Biochemist: The target is Slr1913 from Synechococcales: MSSPKSKAITVRPTPPLSPRLAAEEKFKQEKLHDTELLLQDMFIREEATVKLIFDSLYDIGAINIINKKFPFPPLNRFLKSIVGVPKPIAKILLFRWFVANCPSLLTNWLHSKVRFK

The starting minibinder is: SEDKLDKLIDHVKKSPRAFALFSAMVMMAIDMTEEELEKIKNDDDDDEDKEEDIEALEEFLEFLEKTLQKLQSN

Structure prediction before any mutation:
Amino acid sequence: MSSPKSKAITVRPTPPLSPRLAAEEKFKQEKLHDTELLLQDMFIREEATVKLIFDSLYDIGAINIINKKFPFPPLNRFLKSIVGVPKPIAKILLFRWFVANCPSLLTNWLHSKVRFK
Amino acid sequence: SEDKLDKLIDHVKKSPRAFALFSAMVMMAIDMTEEELEKIKNDDDDDEDKEEDIEALEEFLEFLEKTLQKLQSN
Repeated sequence: MSSPKSKAITVRPTPPLSPRLAAEEKFKQEKLHDTELLLQDMFIREEATVKLIFDSLYDIGAINIINKKFPFPPLNRFLKSIVGVPKPIAKILLFRWFVANCPSLLTNWLHSKVRFK
Repeated sequence: SEDKLDKLIDHVKKSPRAFALFSAMVMMAIDMTEEELEKIKNDDDDDEDKEEDIEALEEFLEFLEKTLQKLQSN
């Protein structure tokens, strides 16, 4: 629908910088993409691990914390959308949401914590 | 819940792939929980659940930090 207004200056492509800066940006984008693909493959290959994480989060009440007012809107909106769904189905939907969304989330988070040249 | 965490840690440590994935998720969750705690503590909202929410998030943060310690130890 509408583009995020707060992201317009970071989303709009700028004119090419010096050849070195352009090469650094290409390398950064390639690493981000490679990281996302790696994480996606890891989540898929580790389905049992991801499900065990979900079981642990349920046991410590983390779902309640997230539902109350956790500041992660994509997950919060998803969890609210499955309110009333039987728990066995909710776990399947949560796993699918996780595989679909968490590779990008982790990649972006890692990028925010690691400085590229 | 402690015994479930230990089983998860044991499982995760057997696979470099699972270890890397879970460690990154825990570190991200710590950052997110700390940011939410900061926002709630600075919020002017006098919601009656505020104190309960802070306690729940602080407990979750402690759990995450303990989990990270167990991941990083032998």

Structural biologist: Every structure and verdict here comes from prediction, with no affinity measured.

Biochemist: The first mutant changes the binder with Arg17Leu and Phe22Glu. In helix 2, Arg17 touches target Met42 and Arg45 and salt-bridges Glu46, while Phe22 meets target Ile53. What happens?

Structural biologist: The calculation strongly disfavors it and finds no reliable binding mode. Losing the salt bridge or putting charge against isoleucine could each be responsible. The starting design remains our template.

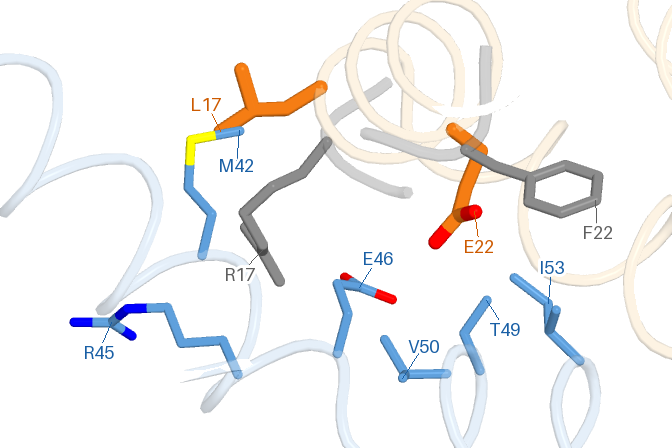
Arg17Leu and Phe22Glu near target Glu46 and Ile53, with old side chains gray, new ones orange and target residues blue. Throughout, dashed lines are the polar contacts of just the one model drawn; the description keeps to bonds found in a majority of the models.

Biochemist: What about Ala18His, where alanine rests against target Glu46 and Thr49?

Structural biologist: It is inferior by the score, and its placement is uncertain. The ring probably needs more room than this spot offers.

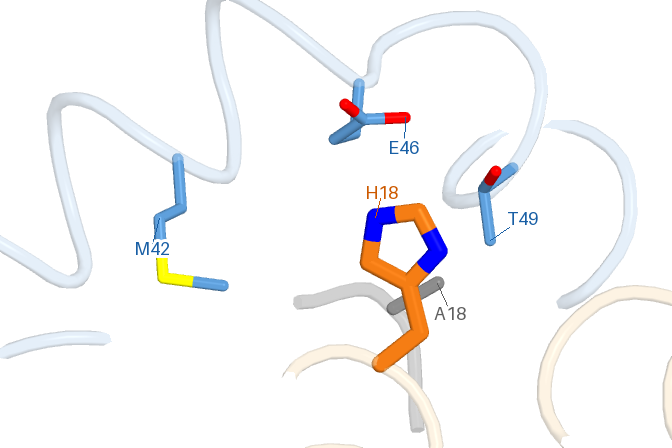
Ala18His beside target Met42, Glu46 and Thr49.

Biochemist: Farther along helix 2, Met32 touches target Phe72. And Met32Glu?

Structural biologist: The score is essentially unchanged, so the template stays. Glutamate still reaches that ring, perhaps leaving its charge in water.

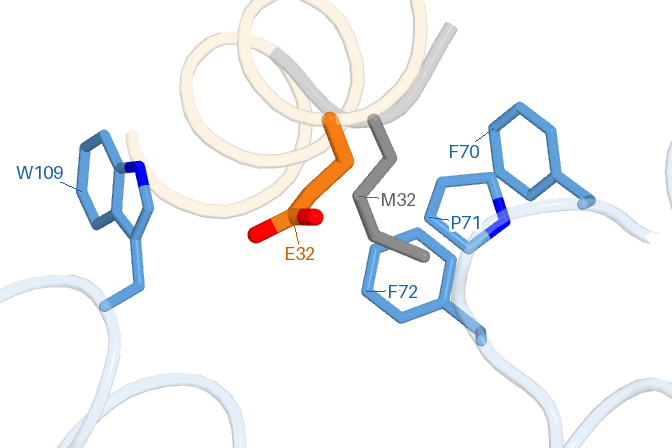
Met32Glu near target Phe70, Pro71 and Phe72.

Biochemist: In helix 1, Leu8 contacts target Leu52 and Ile53; His11 touches target Leu52 and hydrogen-bonds to Thr49. How does Leu8His with His11Trp fare?

Structural biologist: The modelled interface deteriorates, leaving no trustworthy arrangement. Polarity at position 8 or bulk at 11 might explain it.

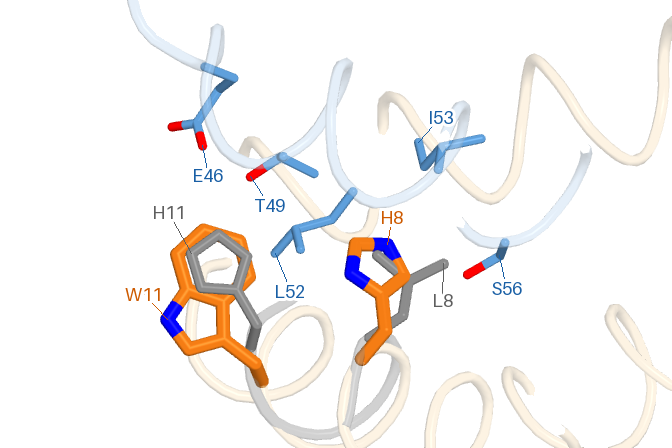
Leu8His and His11Trp with target Thr49, Leu52 and Ile53.

Biochemist: Lys4, in the same helix, forms a salt bridge with target Asp59. What does Lys4Ile do?

Structural biologist: The modelled interaction gets stronger, making this the template. Isoleucine lies against target Asp55, Ser56 and Asp59, and binder Ser1 gains a backbone hydrogen bond to that Asp59. Broader packing apparently outweighs the charge pair.

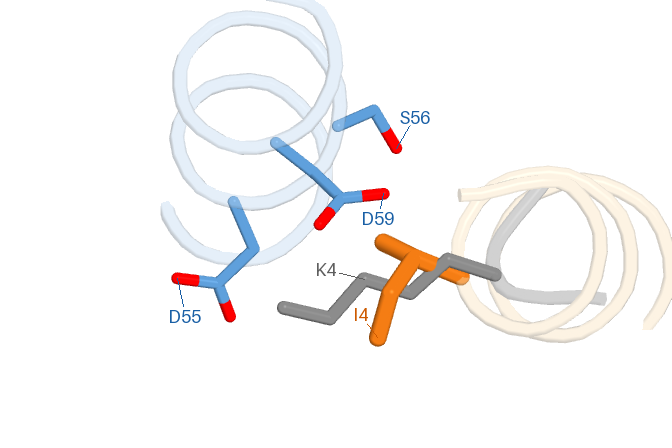
Lys4Ile beside target Asp55, Ser56 and Asp59.

Biochemist: And Ala20Ile with Ala24Leu, in helix 2? Ala20 has no consistent partner, and Ala24 grazes target Leu106 and Trp109.

Structural biologist: The pair is superior by the score, and both carry forward. Ile20 brushes target Met42, while Leu24 extends its light contacts to target Leu110. Larger hydrophobic groups may fill spare space, though neither change can be credited alone.

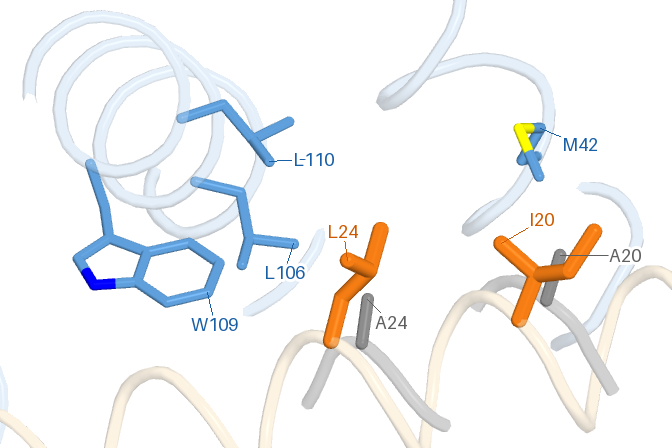
Ala20Ile and Ala24Leu with target Met42, Leu106, Trp109 and Leu110.

Biochemist: In helix 3, Phe63 leans on target Leu57 and Ile60. What of Phe63Leu?

Structural biologist: It scores about level and is not kept. Leucine retains the contact with target Ile60, which may suffice.

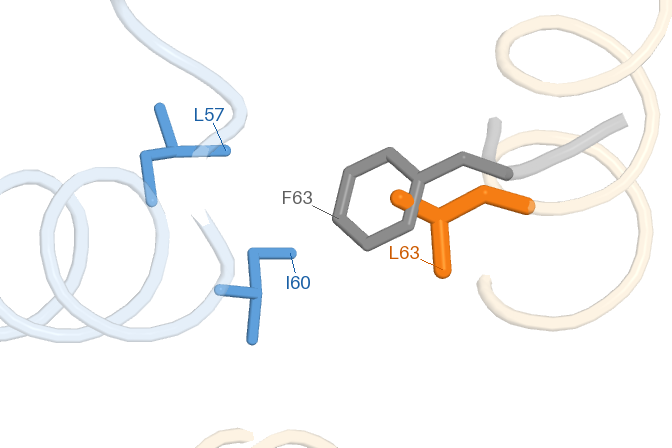
Phe63Leu beside target Leu57 and Ile60.

Biochemist: Leu21 sits against target Met42, Phe43 and Glu46. How does Leu21Pro compare?

Structural biologist: The modelled interaction gets weaker. Proline still meets target Met42 and Phe43, but binder residues 4, 11 and 17 lose contacts. Lacking a backbone amide hydrogen, it probably disturbs helix 2.

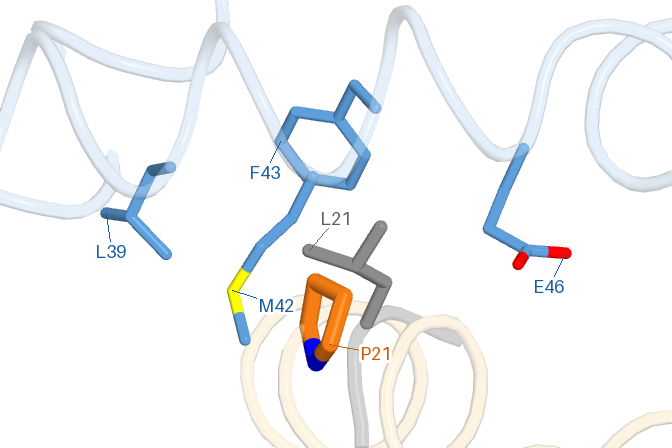
Leu21Pro among target Met42, Phe43 and Glu46.

Biochemist: What about His11Gln, replacing the histidine that contacts target Thr49 and Leu52?

Structural biologist: The calculation is largely indifferent, and histidine stays. Glutamine keeps target Leu52 but loses the hydrogen bond, while binder Val12 picks up target Ile53. That bond seems dispensable.

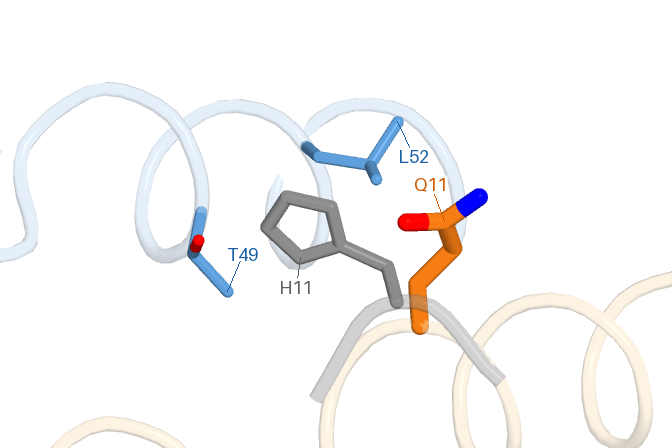
His11Gln beside target Thr49 and Leu52.

Biochemist: Asp31 in helix 2 hydrogen-bonds to target Trp109 and salt-bridges Lys113. And Asp31Ser?

Structural biologist: This mutant is disfavored by the calculation. Serine hydrogen-bonds to both partners, and binder Glu35 takes over the salt bridge, yet a carboxylate at position 31 itself seems preferable.

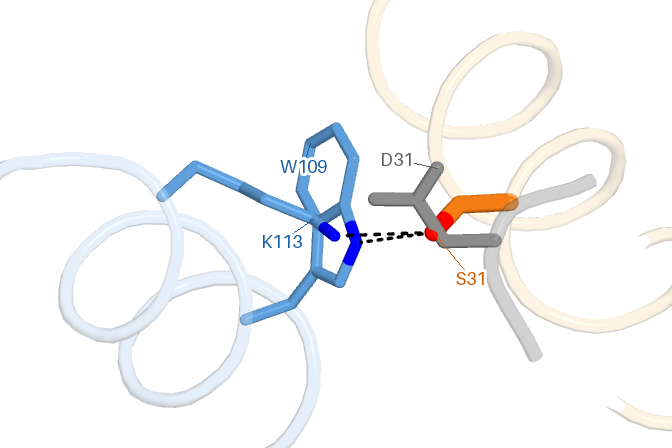
Asp31Ser with target Trp109 and Lys113.

Biochemist: In the current template, Phe60 of helix 3 contacts target Ile66 and Phe70. What follows from Phe60Tyr?

Structural biologist: The modelled interface deteriorates sharply. Tyrosine lies against target Ile65 and Ile66, where its hydroxyl may be costly to bury.

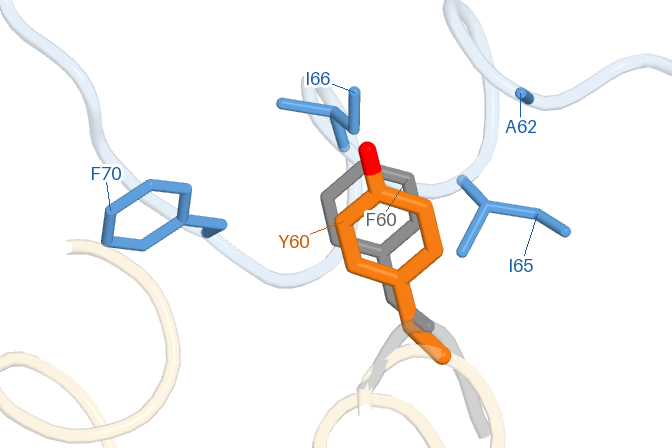
Phe60Tyr near target Ile65, Ile66 and Phe70.

Biochemist: Thr67, also in helix 3, makes no lasting target contact. Does Thr67Ser matter?

Structural biologist: It is favored by the calculation and joins the template. Serine has no steady partner either, so local contacts don't explain the gain. Elsewhere, binder Ser1 recovers a backbone bond to target Asp59 that had lapsed, and binder Phe60 reaches target Ala62.

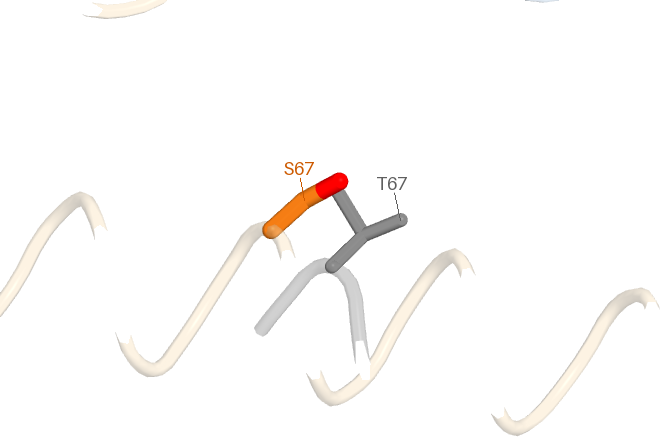
Thr67Ser, with no target residue close enough to draw.

Biochemist: How about Leu8Phe with Leu21Lys? Leu8 touches target Leu52 and Ile53, and Leu21 touches target Met42, Phe43 and Glu46.

Structural biologist: That combination is far inferior by the score, with no dependable docking. Crowding at position 8 and buried charge at 21 are both plausible causes.

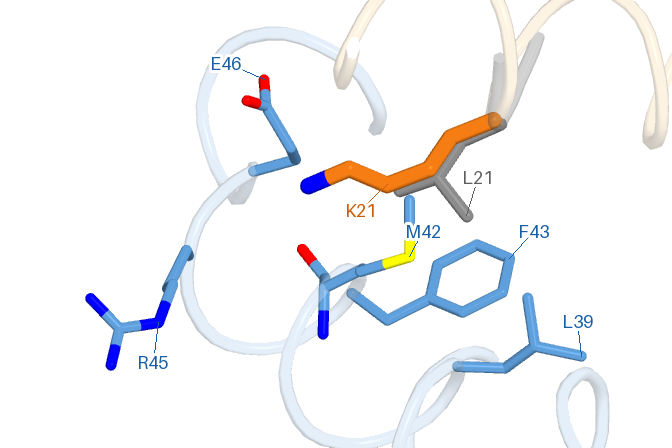
Leu21Lys laid onto the earlier design's pose, near target Met42, Phe43 and Glu46.

Biochemist: Phe60 now nestles against target Leu57, Ala62 and Ile66. What does Phe60Ser give?

Structural biologist: A weaker modelled interaction. Serine hydrogen-bonds to the backbone of target Lys69 but gives up the ring's packing. Together with tyrosine, this suggests the site prefers a wholly nonpolar group.

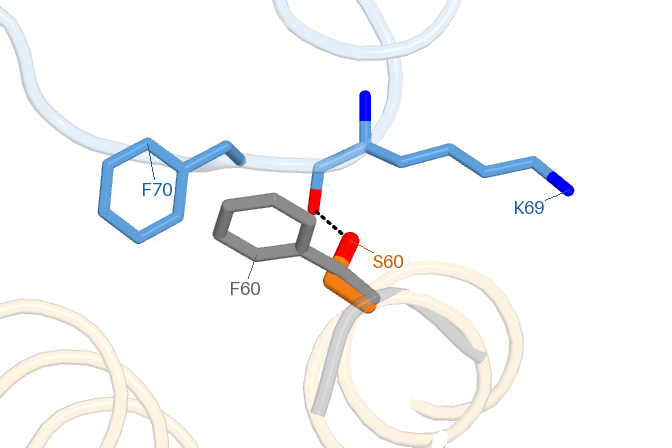
Phe60Ser near target Lys69 and Phe70, with the old binder laid onto the new pose.

Biochemist: And Ile4Glu, where isoleucine covers target Asp55, Ser56 and Asp59?

Structural biologist: The calculation heavily disfavors it. Glutamate finds no stable contact, and binder Ser1 loses its bond. Repulsion from the target's aspartates is likely, since both lysine and isoleucine are accommodated here.

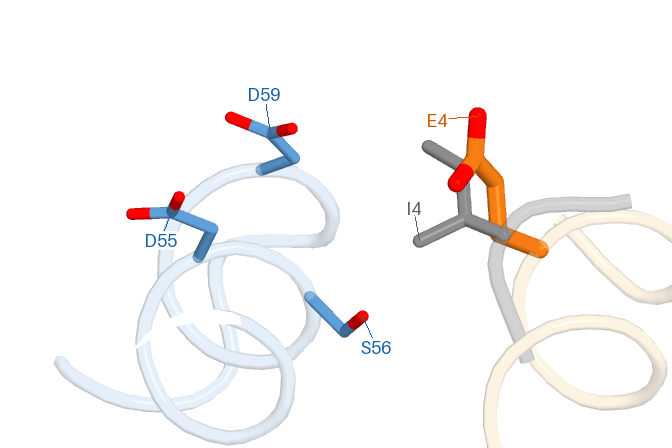
Ile4Glu with target Asp55, Ser56 and Asp59.

Biochemist: Phe63 currently rests on target Ile60. How does Phe63Met do?

Structural biologist: It is inferior by the score. Methionine keeps that contact, though binder Ser1 loses its bond to target Asp59. Since leucine is tolerated, methionine's flexibility may matter more than the missing ring.

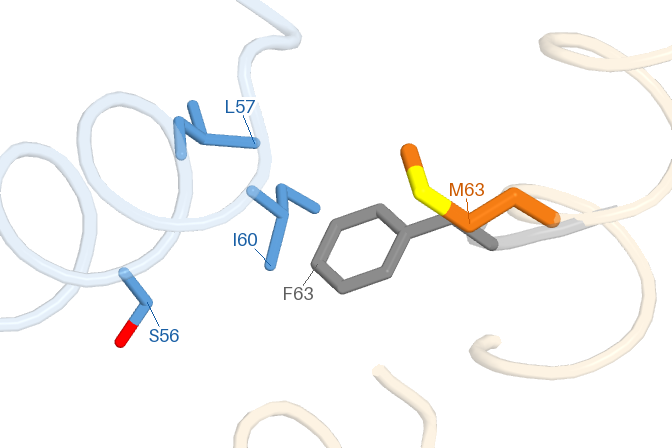
Phe63Met near target Ser56, Leu57 and Ile60.

Biochemist: Asp49 in helix 3 has no regular target partner. What about Asp49Glu?

Structural biologist: The modelled interface improves, and this becomes the template. Glutamate forms a salt bridge with target Lys68, presumably because the extra methylene supplies the reach. Binder Glu36 also gains contact with target Phe70.

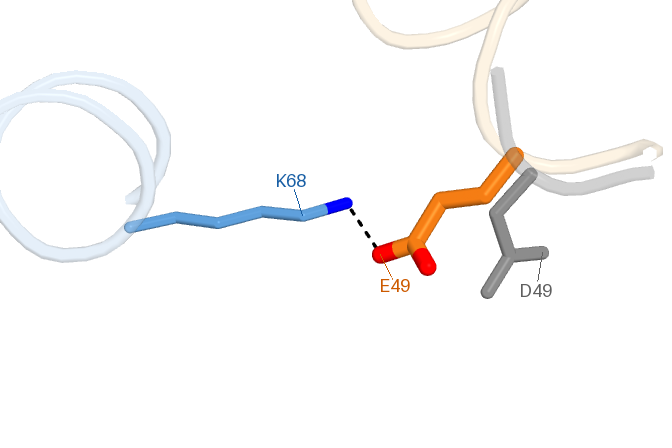
Asp49Glu beside target Lys68.

Biochemist: Leu5 in helix 1 skims target Ser56, and Ser15 in the following loop hydrogen-bonds to target Glu46. What happens with Leu5Phe plus Ser15Ala?

Structural biologist: The modelled interaction gets much weaker. Phe5 still only skims its partner, Ala15 loses the hydrogen bond, and binder Ile4 and His11 shed contacts. The ring may displace helix 1, or the hydroxyl may be important; this mutant cannot separate the two.

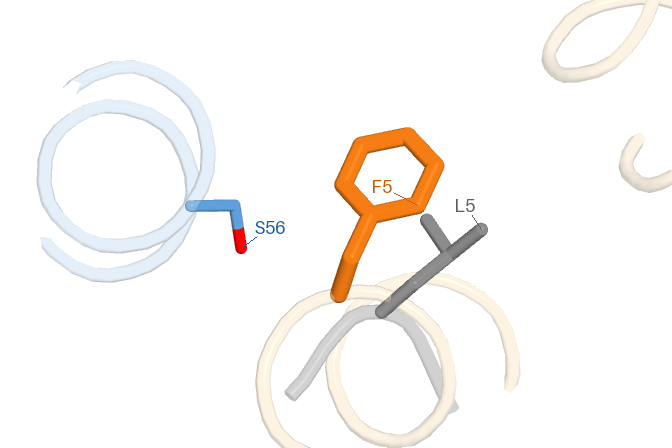
Leu5Phe beside target Ser56.

Biochemist: Asp53 in helix 3 pairs with target Lys68 and Lys69. And Asp53Trp?

Structural biologist: By the score, it is greatly inferior. Tryptophan spreads across target Ile65, Lys68, Lys69 and Phe70, but the aspartate's salt bridges vanish, and binder Glu49 loses its packing against target Lys68. Added surface apparently cannot replace complementary charge.

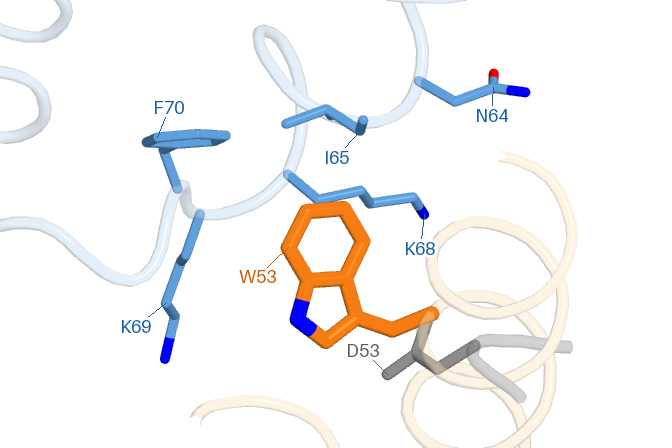
Asp53Trp among target Ile65, Lys68, Lys69 and Phe70.

Biochemist: Which design comes out best overall?

Structural biologist: The template carrying Lys4Ile, Ala20Ile, Ala24Leu, Asp49Glu and Thr67Ser. It is far superior to the start by the score, with a confidently predicted interface. Its sequence is: SEDILDKLIDHVKKSPRAFILFSLMVMMAIDMTEEELEKIKNDDDDDEEKEEDIEALEEFLEFLEKSLQKLQSN

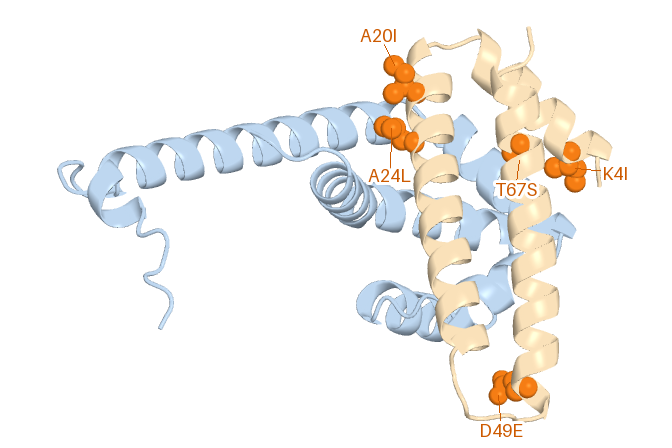
The whole final complex, with the target pale blue, the binder pale orange and side chains that differ from the start as orange spheres.

Biochemist: So what does this target want from a binder?

Structural biologist: The predictions favor a broad hydrophobic face. Binder Leu8, Leu21, Phe22, Met25 and Met28 cover a target surface including Phe43, Leu52, Ile53, Leu106 and Trp109, with larger aliphatic groups at binder positions 20 and 24 favored as a pair. The calculation also prefers isoleucine at 4, a small residue at 18, phenylalanine at 60, and phenylalanine or leucine at 63. Serine at 67 helps for no clear reason.

Around that face, the predictions favor carboxylates that reach lysines: binder Asp31 for target Lys113, binder Glu49 for target Lys68, and binder Asp53 for target Lys68 and Lys69. Binder positions 11 and 32 show some tolerance. The calculation argues against negative charge at 4, bulk at 18, proline at 21, a hydroxyl at 60, methionine at 63, and removing the acids at 31 or 53.